Design review of a minibinder against an actinomycete winged helix protein

The target was a winged helix DNA-binding domain-containing protein from Actinomycetes, possibly a single domain of it. Its site was a largely nonpolar surface formed by helices and adjoining loops.

Target sequence: MTGHEGRGRLDEIIHPVTRLSICGVLAAGPRWVEFSVVRDTVGVSDSVLSKQSRILEDAGYLAVRKGAIGRRPRTWFRLTDEGRTAFTEHLAWLQNAARLTAGQAPADDGDPEN

Starting binder, 63 residues: PIKIYDVFLQAIGKAKSLKQINKILLIYRRAEEKFFPNGNEYLTEDQRRELLEEFRKALEEDQ

This is the structural model for those sequences.
Amino acid sequence: MTGHEGRGRLDEIIHPVTRLSICGVLAAGPRWVEFSVVRDTVGVSDSVLSKQSRILEDAGYLAVRKGAIGRRPRTWFRLTDEGRTAFTEHLAWLQNAARLTAGQAPADDGDPEN
Amino acid sequence: PIKIYDVFLQAIGKAKSLKQINKILLIYRRAEEKFFPNGNEYLTEDQRRELLEEFRKALEEDQ
């Protein structure tokens, strides 16, 4: 079941950079993170975060908690256990792919690398 | 010509922490919006130099 250790696994739900960024922010800790903090840290609009977080939630990667403080609705996000695993495996895949590509840079035989 | 994604990928491959990865992701998103509002993905020489410097700074800050 774990034949992909060390090279990760591409996840097409997480691969788009905006969703990857949302996962990255949430993966920094185990806690619920408020909508505005995710929005400001990722650097997107409210509508973009709402749309992208819905995609992650529908995939089972994101938990959403709603509440209110006075008249203000509040939303919090957290990666599910499945989402944390998928993100970690995707990131490992992405970094491995990136490092292999760097080793194939289109330099002729004169490689200046150490 | 150099694609913005290829420069981003090189930076991701060098990152050693989630903090550096998150900084690189933010830089990439902002550059994409700034340089390519109409979807063009190829960098000018000036844009490439600017982006590489931003990624270099992000990779140095998490020491």
């Amino acid at each position: 079941m774990t034949g992909h250790e060390g090279r990760g696994r591409l996840d097409e739900i997480i691969h788009p950079v905006t969703r990857l960024s949302i996962c990255g922010v949430l993966a920094a800790g185990p806690r619920w993170v408020e909508f505005s903090v995710v929005r400001d840290t990722v650097g997107v609009s409210d509508s973009v975060l709402s749309k992208q977080s819905r995609i992650l939630e529908d995939a089972g990667y994101l938990a959403v908690r709603k509440g209110a403080i006075g008249r203000r609705p509040r939303t919090w996000f957290r990666l599910t256990d499945e989402g944390r695993t998928a993100f970690t495996e995707h990131l490992a895949w992405l970094q491995n792919a990136a490092r292999l590509t760097a080793g194939q840079a289109p330099a002729d035989d004169g490689d200046p690398e150490n | 010509p150099i694609k913005i994604y290829d420069v981003f990928l090189q930076a991701i491959g060098k990152a050693k922490s989630l903090k550096q990865i998150n900084k690189i992701l933010l830089i990439y998103r902002r550059a994409e919006e700034k340089f390519f509002p109409n979807g063009n993905e190829y960098l000018t020489e000036d844009q490439r130099r600017e982006l590489l410097e931003e990624f270099r700074k992000a990779l140095e800050e998490d020491q």

All structures and binding outcomes here were computed, and none was checked by experiment.

The starting binder used two helices. On the first, L9 and I12 lay against target L94, with L9 also reaching A98, while I12 and the loop residue A15 made backbone hydrogen bonds to target Q95. The second ran from L18, beside target A27, A28 and F87, to Y28 and R29, beside target V17, T18 and G43. Each variant was built on the running best and compared with it.

The sequence containing Y28W was predicted to bind the target more loosely. Tryptophan rested on target V17 from the second helix as tyrosine had, but binder I12 lost its packing against target L94 and Q95. The larger ring may have disturbed the seating of the binder without reaching anything new. The starting design remained the running best.

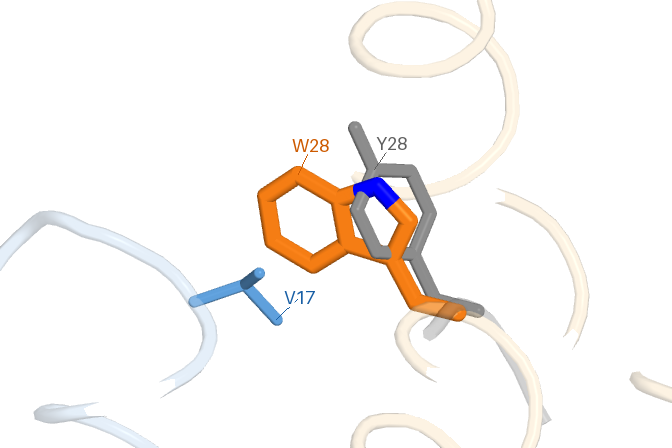
Y28W beside target V17, with the old side chain in gray, the new one in orange and target residues in blue. The close-ups each come from a single predicted structure, whose polar contacts are dashed; a bond that most other predictions lack is treated as absent in the text.

Carrying Y5F and L25I, the binder was improved in predicted binding. On the first helix, Y5 had only grazed target H15 and L94, whereas phenylalanine settled against H15, perhaps fitting more easily without the hydroxyl. On the second, I25 kept the leucine's contacts with target L20 and S21. Binder L26 gained target T41, and binder L18 lost target F87. The credit could not be divided between the mutations, and both were carried forward.

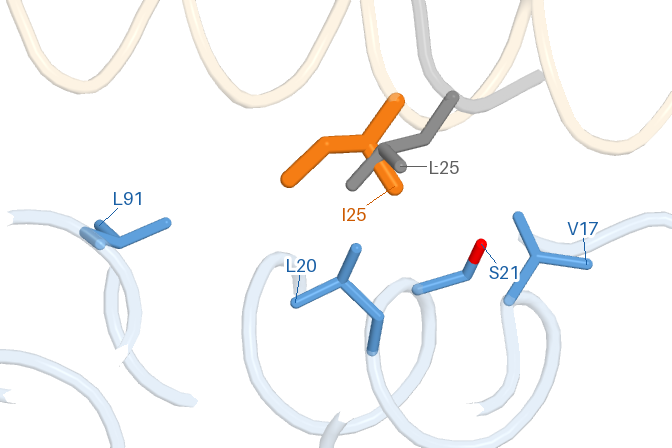
L25I with target V17, L20, S21 and L91.

The model's verdict on E32I was essentially unaltered binding. The glutamate, farther along the second helix, had scarcely reached target V17. Isoleucine made a proper nonpolar contact there, but binder R29 lost its packing on target T18, so gain and loss may have cancelled. The mutation was not kept.

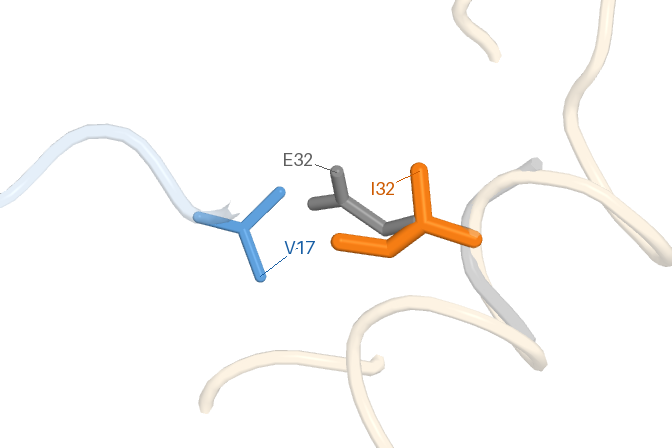
E32I next to target V17.

The predicted effect of F5L on binding was strongly detrimental. Phenylalanine had lain against target H15, while leucine found no stable contact, and binder L9 also came away from target L94. Since both side chains are hydrophobic, the reach and flat face of the ring seemed to be what mattered. F5 stayed.

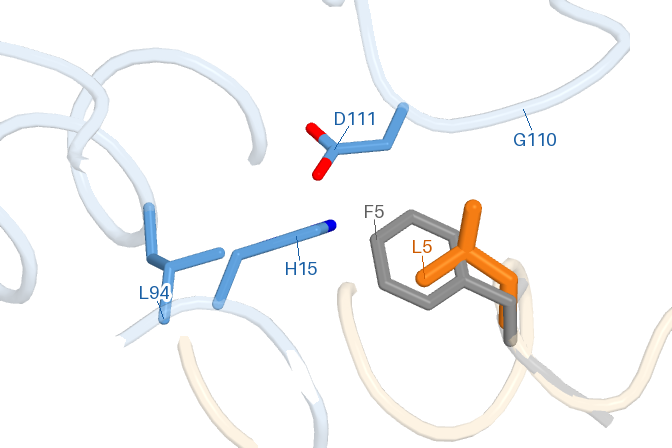
F5L with target H15, L94, G110 and D111.

The sequence containing R30F was expected to bind about as tightly as the running best. On the second helix, arginine's hydrogen bond to the backbone of target T41 gave way to ring packing against target V42 and G43. The polar and nonpolar contacts were apparently of similar worth, and R30 was retained.

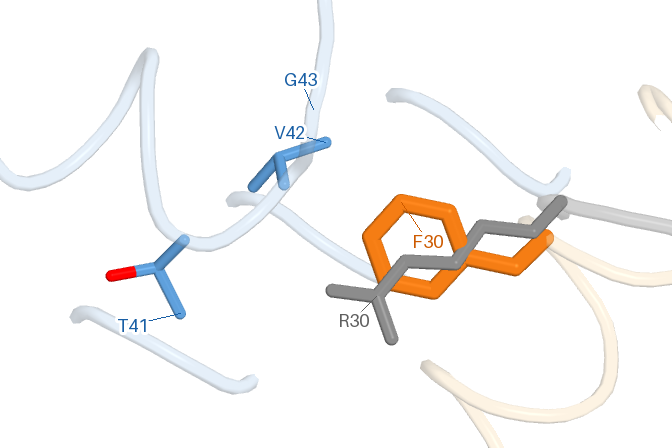
R30F alongside target T41, V42 and G43.

Carrying E32N, the binder was about unchanged in predicted binding. Asparagine, like glutamate, only brushed target V17. Together with the isoleucine result, this suggested that neither charge nor nonpolar packing counted for much at position 32. E32 stayed.

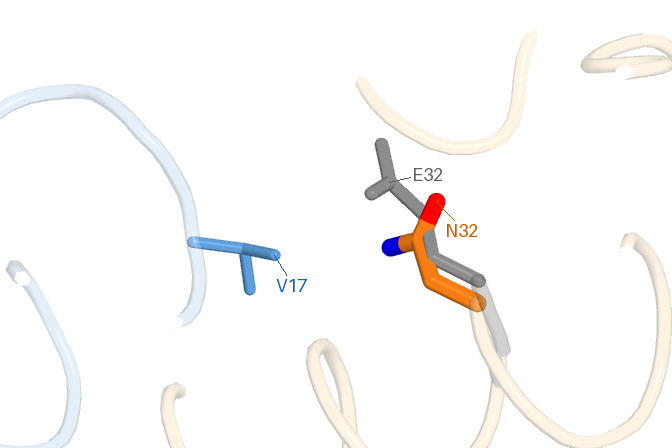
E32N near target V17.

For G13L, L26S, R29M and E32M together, the model indicated severely impaired binding. The variant could not be placed on the target with confidence, so only the old contacts were informative. Binder G13 and E32 had been marginal, near target A98 and V17, and L26 had rested on target T41. R29 had lain against target V17, T18, V42 and V44 and hydrogen-bonded to the backbone of V42 and G43. Methionine cannot make those side-chain bonds and serine offers little nonpolar surface, both plausible costs, though no single mutation could be blamed. All were discarded.

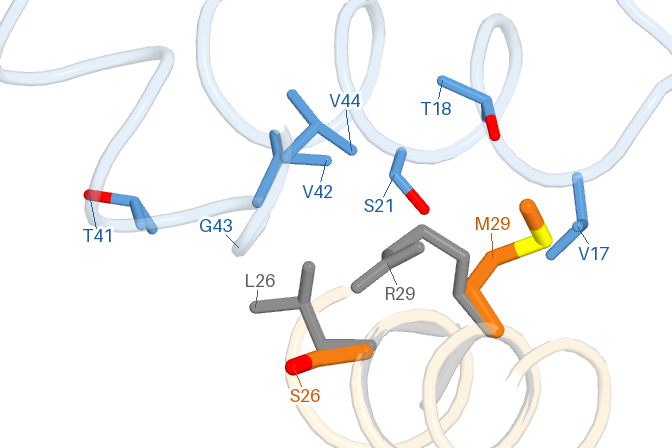
R29M and L26S laid onto the earlier design's pose, with target V17, T18, S21, T41 and V42 to V44.

The computed effect of I12L, G13S, N22S and R29E on binding was strongly detrimental. Binder L12 kept the contact with target L94 and the backbone bond to Q95, adding packing on Q95. S13 remained marginal, and S22 preserved the asparagine's packing and hydrogen bond at target G24. The conspicuous loss came at position 29, where glutamate touched only target V17. A carboxylate cannot donate hydrogen bonds to backbone carbonyls as arginine can, making R29E the likeliest cause, though it was not tested alone. New contacts from binder I25 to target F87 and binder L26 to target V25 did not compensate, and the set was dropped.

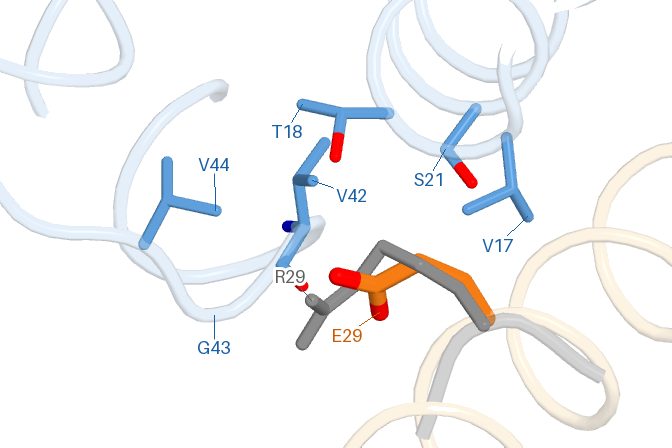
R29E with target V17, T18, S21, V42, G43 and V44.

The sequence containing N22V was predicted to bind more tightly. Valine, on the second helix, gave up the hydrogen bond to the backbone of target G24 but still packed there, and binder L26 moved from target T41 to V25. Glycine leaves an open patch on a helix, and a compact nonpolar group probably covered it at less cost than an amide that must shed water. This variant became the running best.

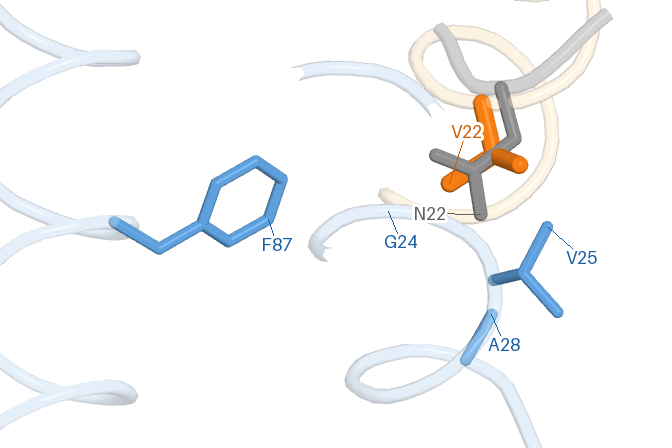
N22V with target G24, V25, A28 and F87.

Carrying I12Y and I25M, the binder was greatly impaired in predicted binding, and its pose shifted. I12 had sat at target L94 and Q95, but tyrosine lay against target S21, G24, V25 and T41 and hydrogen-bonded to the backbone of L20 and S21. Binder position 25 moved from target L20 and S21 to G24, F87 and L91. Binder L9 lost target L94 and A98, and A15 lost its bond to target Q95. The longer side chains may not have fitted the original arrangement, and neither was kept.

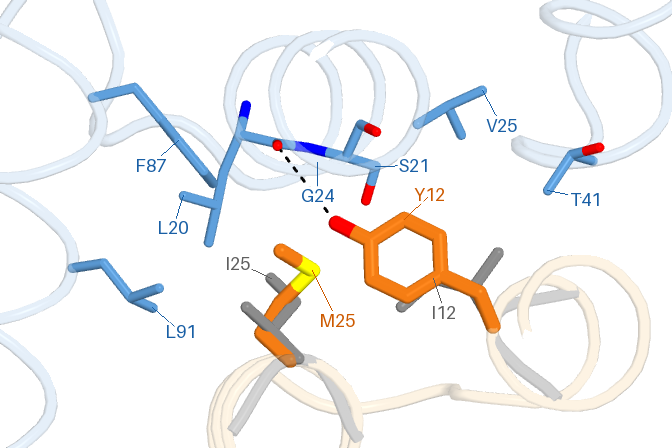
I12Y and I25M, with the old binder laid onto the new pose, among target L20, S21, G24, V25, T41, F87 and L91.

For I21A, R29H, E33Q and N40G together, the model indicated improved binding. Histidine kept the arginine's contact with target V17 and its bond to the V42 backbone, and added packing and hydrogen bonds at target T18 and S21, whose hydroxyls suit a ring that can both donate and accept. It lost the bond to the target G43 backbone, but Q33 made one where glutamate had hardly reached. Binder A21 still touched target L91, and its smaller size may have made room for binder I12 to reach L91 and I25 to reach target F87. Binder L26 lost target V42, and loop position 40 had no lasting contact before or after. All four mutations were carried forward, their separate contributions unknown.

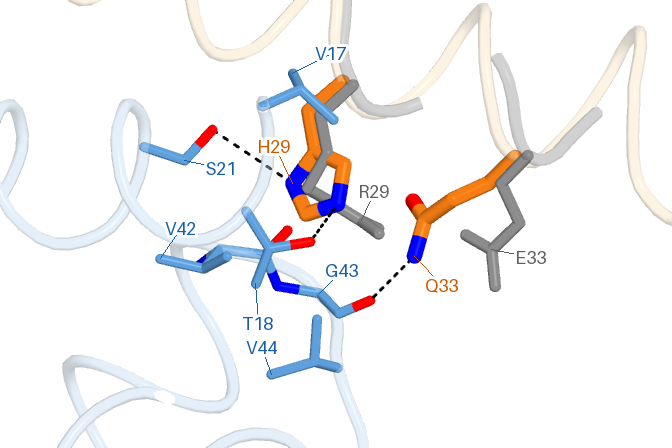
R29H and E33Q with target V17, T18, S21, V42, G43 and V44.

The predicted effect of Y28L on binding was roughly neutral. Leucine covered target V17 as tyrosine had, although binder H29 lost its hydrogen bond to target S21. Position 28 thus seemed not to require a ring, and to tolerate a smaller side chain better than the bulkier tryptophan. Y28 stayed.

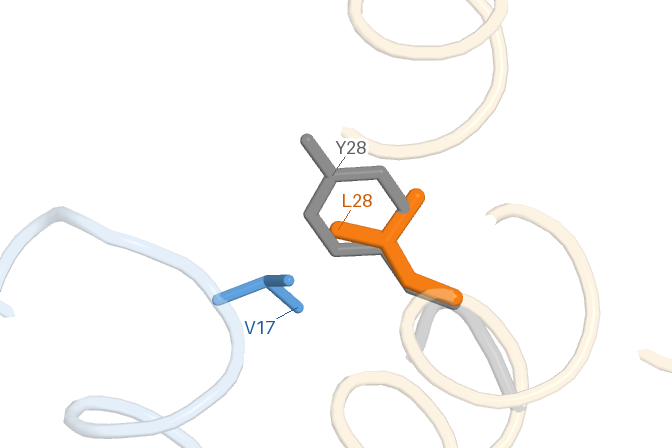
Y28L against target V17.

The sequence containing F8Y and L26E was expected to bind far more loosely. On the first helix, tyrosine kept the phenylalanine's contact with target L94. On the second, glutamate merely skimmed target S21, V25 and T41, where leucine had packed against V25. Binder H29 gained packing on target V42, but F5 lost target L94 and L18 lost target A27 and A28. A charge facing the nonpolar V25 was a plausible cause, though the added hydroxyl could not be cleared. Both mutations were dropped.

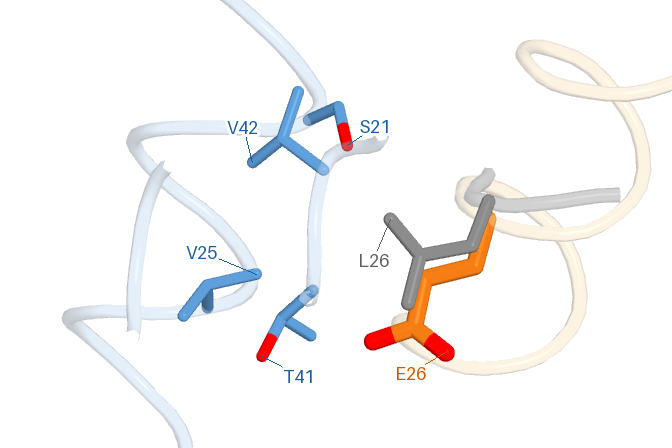
L26E with target S21, V25, T41 and V42.

Carrying F8S, L18W, I25L and L26W, the binder was greatly impaired in predicted binding. The model found no reliable placement for it. All four original residues had packed on the target: F8 on L94, L18 on A27 and A28, I25 on L20, S21 and F87, and L26 on V25. Removing one ring while crowding in two tryptophans may have spoiled the fit, but there were no new contacts to confirm this. The running best stood.

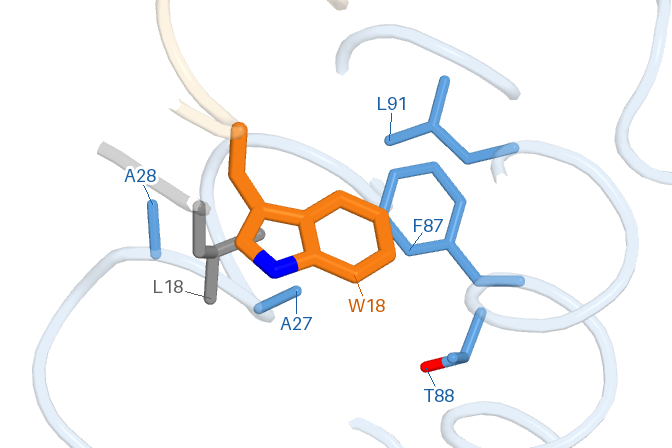
L18W with target A27, A28, F87, T88 and L91.

For A15D, A21I, V22I and Y28L together, the model indicated impaired binding. Aspartate lost the loop's backbone bond to target Q95. Binder I21 and L28 kept their contacts with target L91 and V17, I22 extended from target G24 to A28, and L26 gained target S21. However, binder F5, I12 and L18 lost target L94, L91 and A27, respectively. Y28L alone had been neutral, which pointed toward the altered loop or the extra bulk at positions 21 and 22. None was kept.

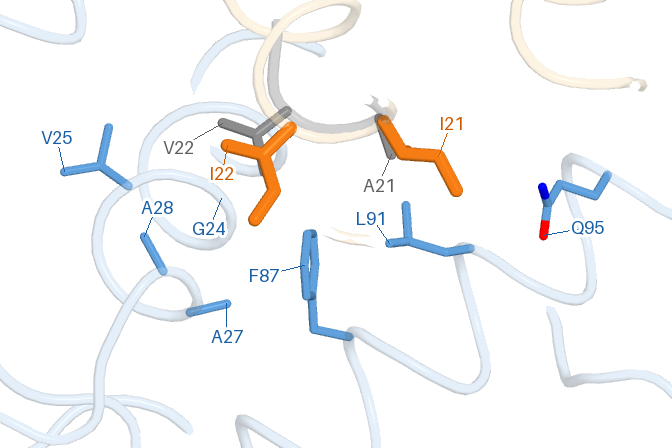
V22I and A21I with target G24, V25, A27, A28, F87, L91 and Q95.

The computed effect of L18M and A21K on binding was about neutral. Methionine exchanged the leucine's contacts with target A27 and A28 for F87 and L91. Lysine left target L91 and hydrogen-bonded to Q95, while binder I12 also lost L91. These flexible side chains appeared to trade contacts without net gain, and they were not adopted.

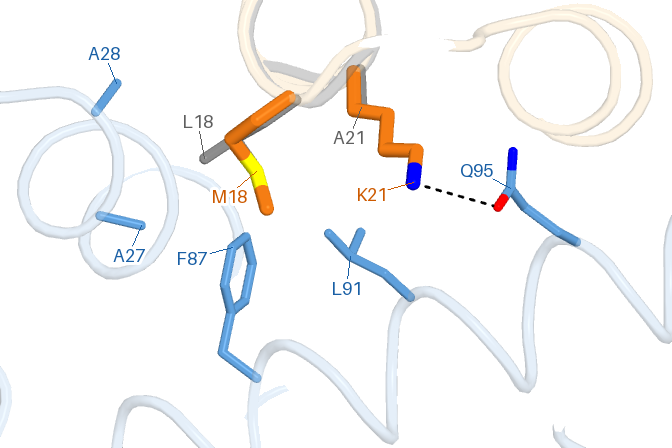
L18M and A21K with target A27, A28, F87, L91 and Q95.

The best design overall carried Y5F, I21A, N22V, L25I, R29H, E33Q and N40G. It was predicted to bind far better than the starting design, with a confidently modelled interface.

Final binder: PIKIFDVFLQAIGKAKSLKQAVKIILIYHRAEQKFFPNGGEYLTEDQRRELLEEFRKALEEDQ

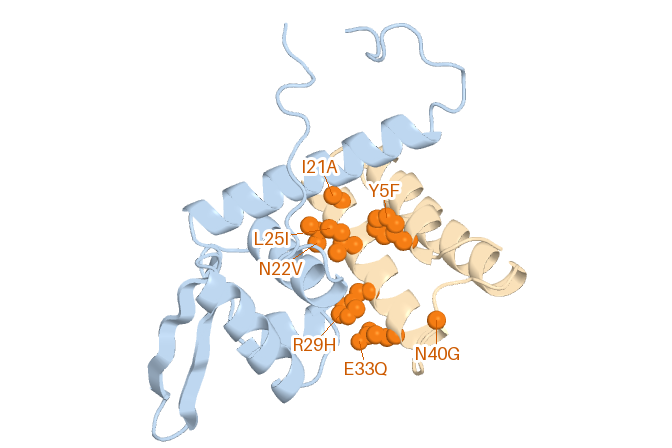
The final complex, with the target in pale blue, the binder in pale orange and side chains that differ from the start as orange spheres.

Against this target, the predictions favored a broad nonpolar face with a few well-placed hydrogen bonds. On the first helix, that meant phenylalanine at binder position 5 against target H15, with F8, L9 and I12 covering target L91, L94, A97 and A98, and backbone bonds from I12 and A15 to target Q95. On the second, it meant small or medium aliphatic residues at positions 18, 21, 22, 25 and 26, notably valine over target G24. Toward the target loop, the favored design had hydrogen-bonding side chains, with H29 engaging target T18, S21 and V42 and Q33 reaching G43. Binder positions 30 and 32 were permissive, and position 28 accepted tyrosine or leucine.

The clearest things to avoid were leucine at binder position 5 and tryptophan at 28, each predicted to weaken binding on its own. On the less certain evidence of combined mutations, the predictions also disfavored acidic residues at 15, 26 and 29, loss of hydrogen bonding at 29, serine at 8 or 26, and large rings at 12, 18 and 26.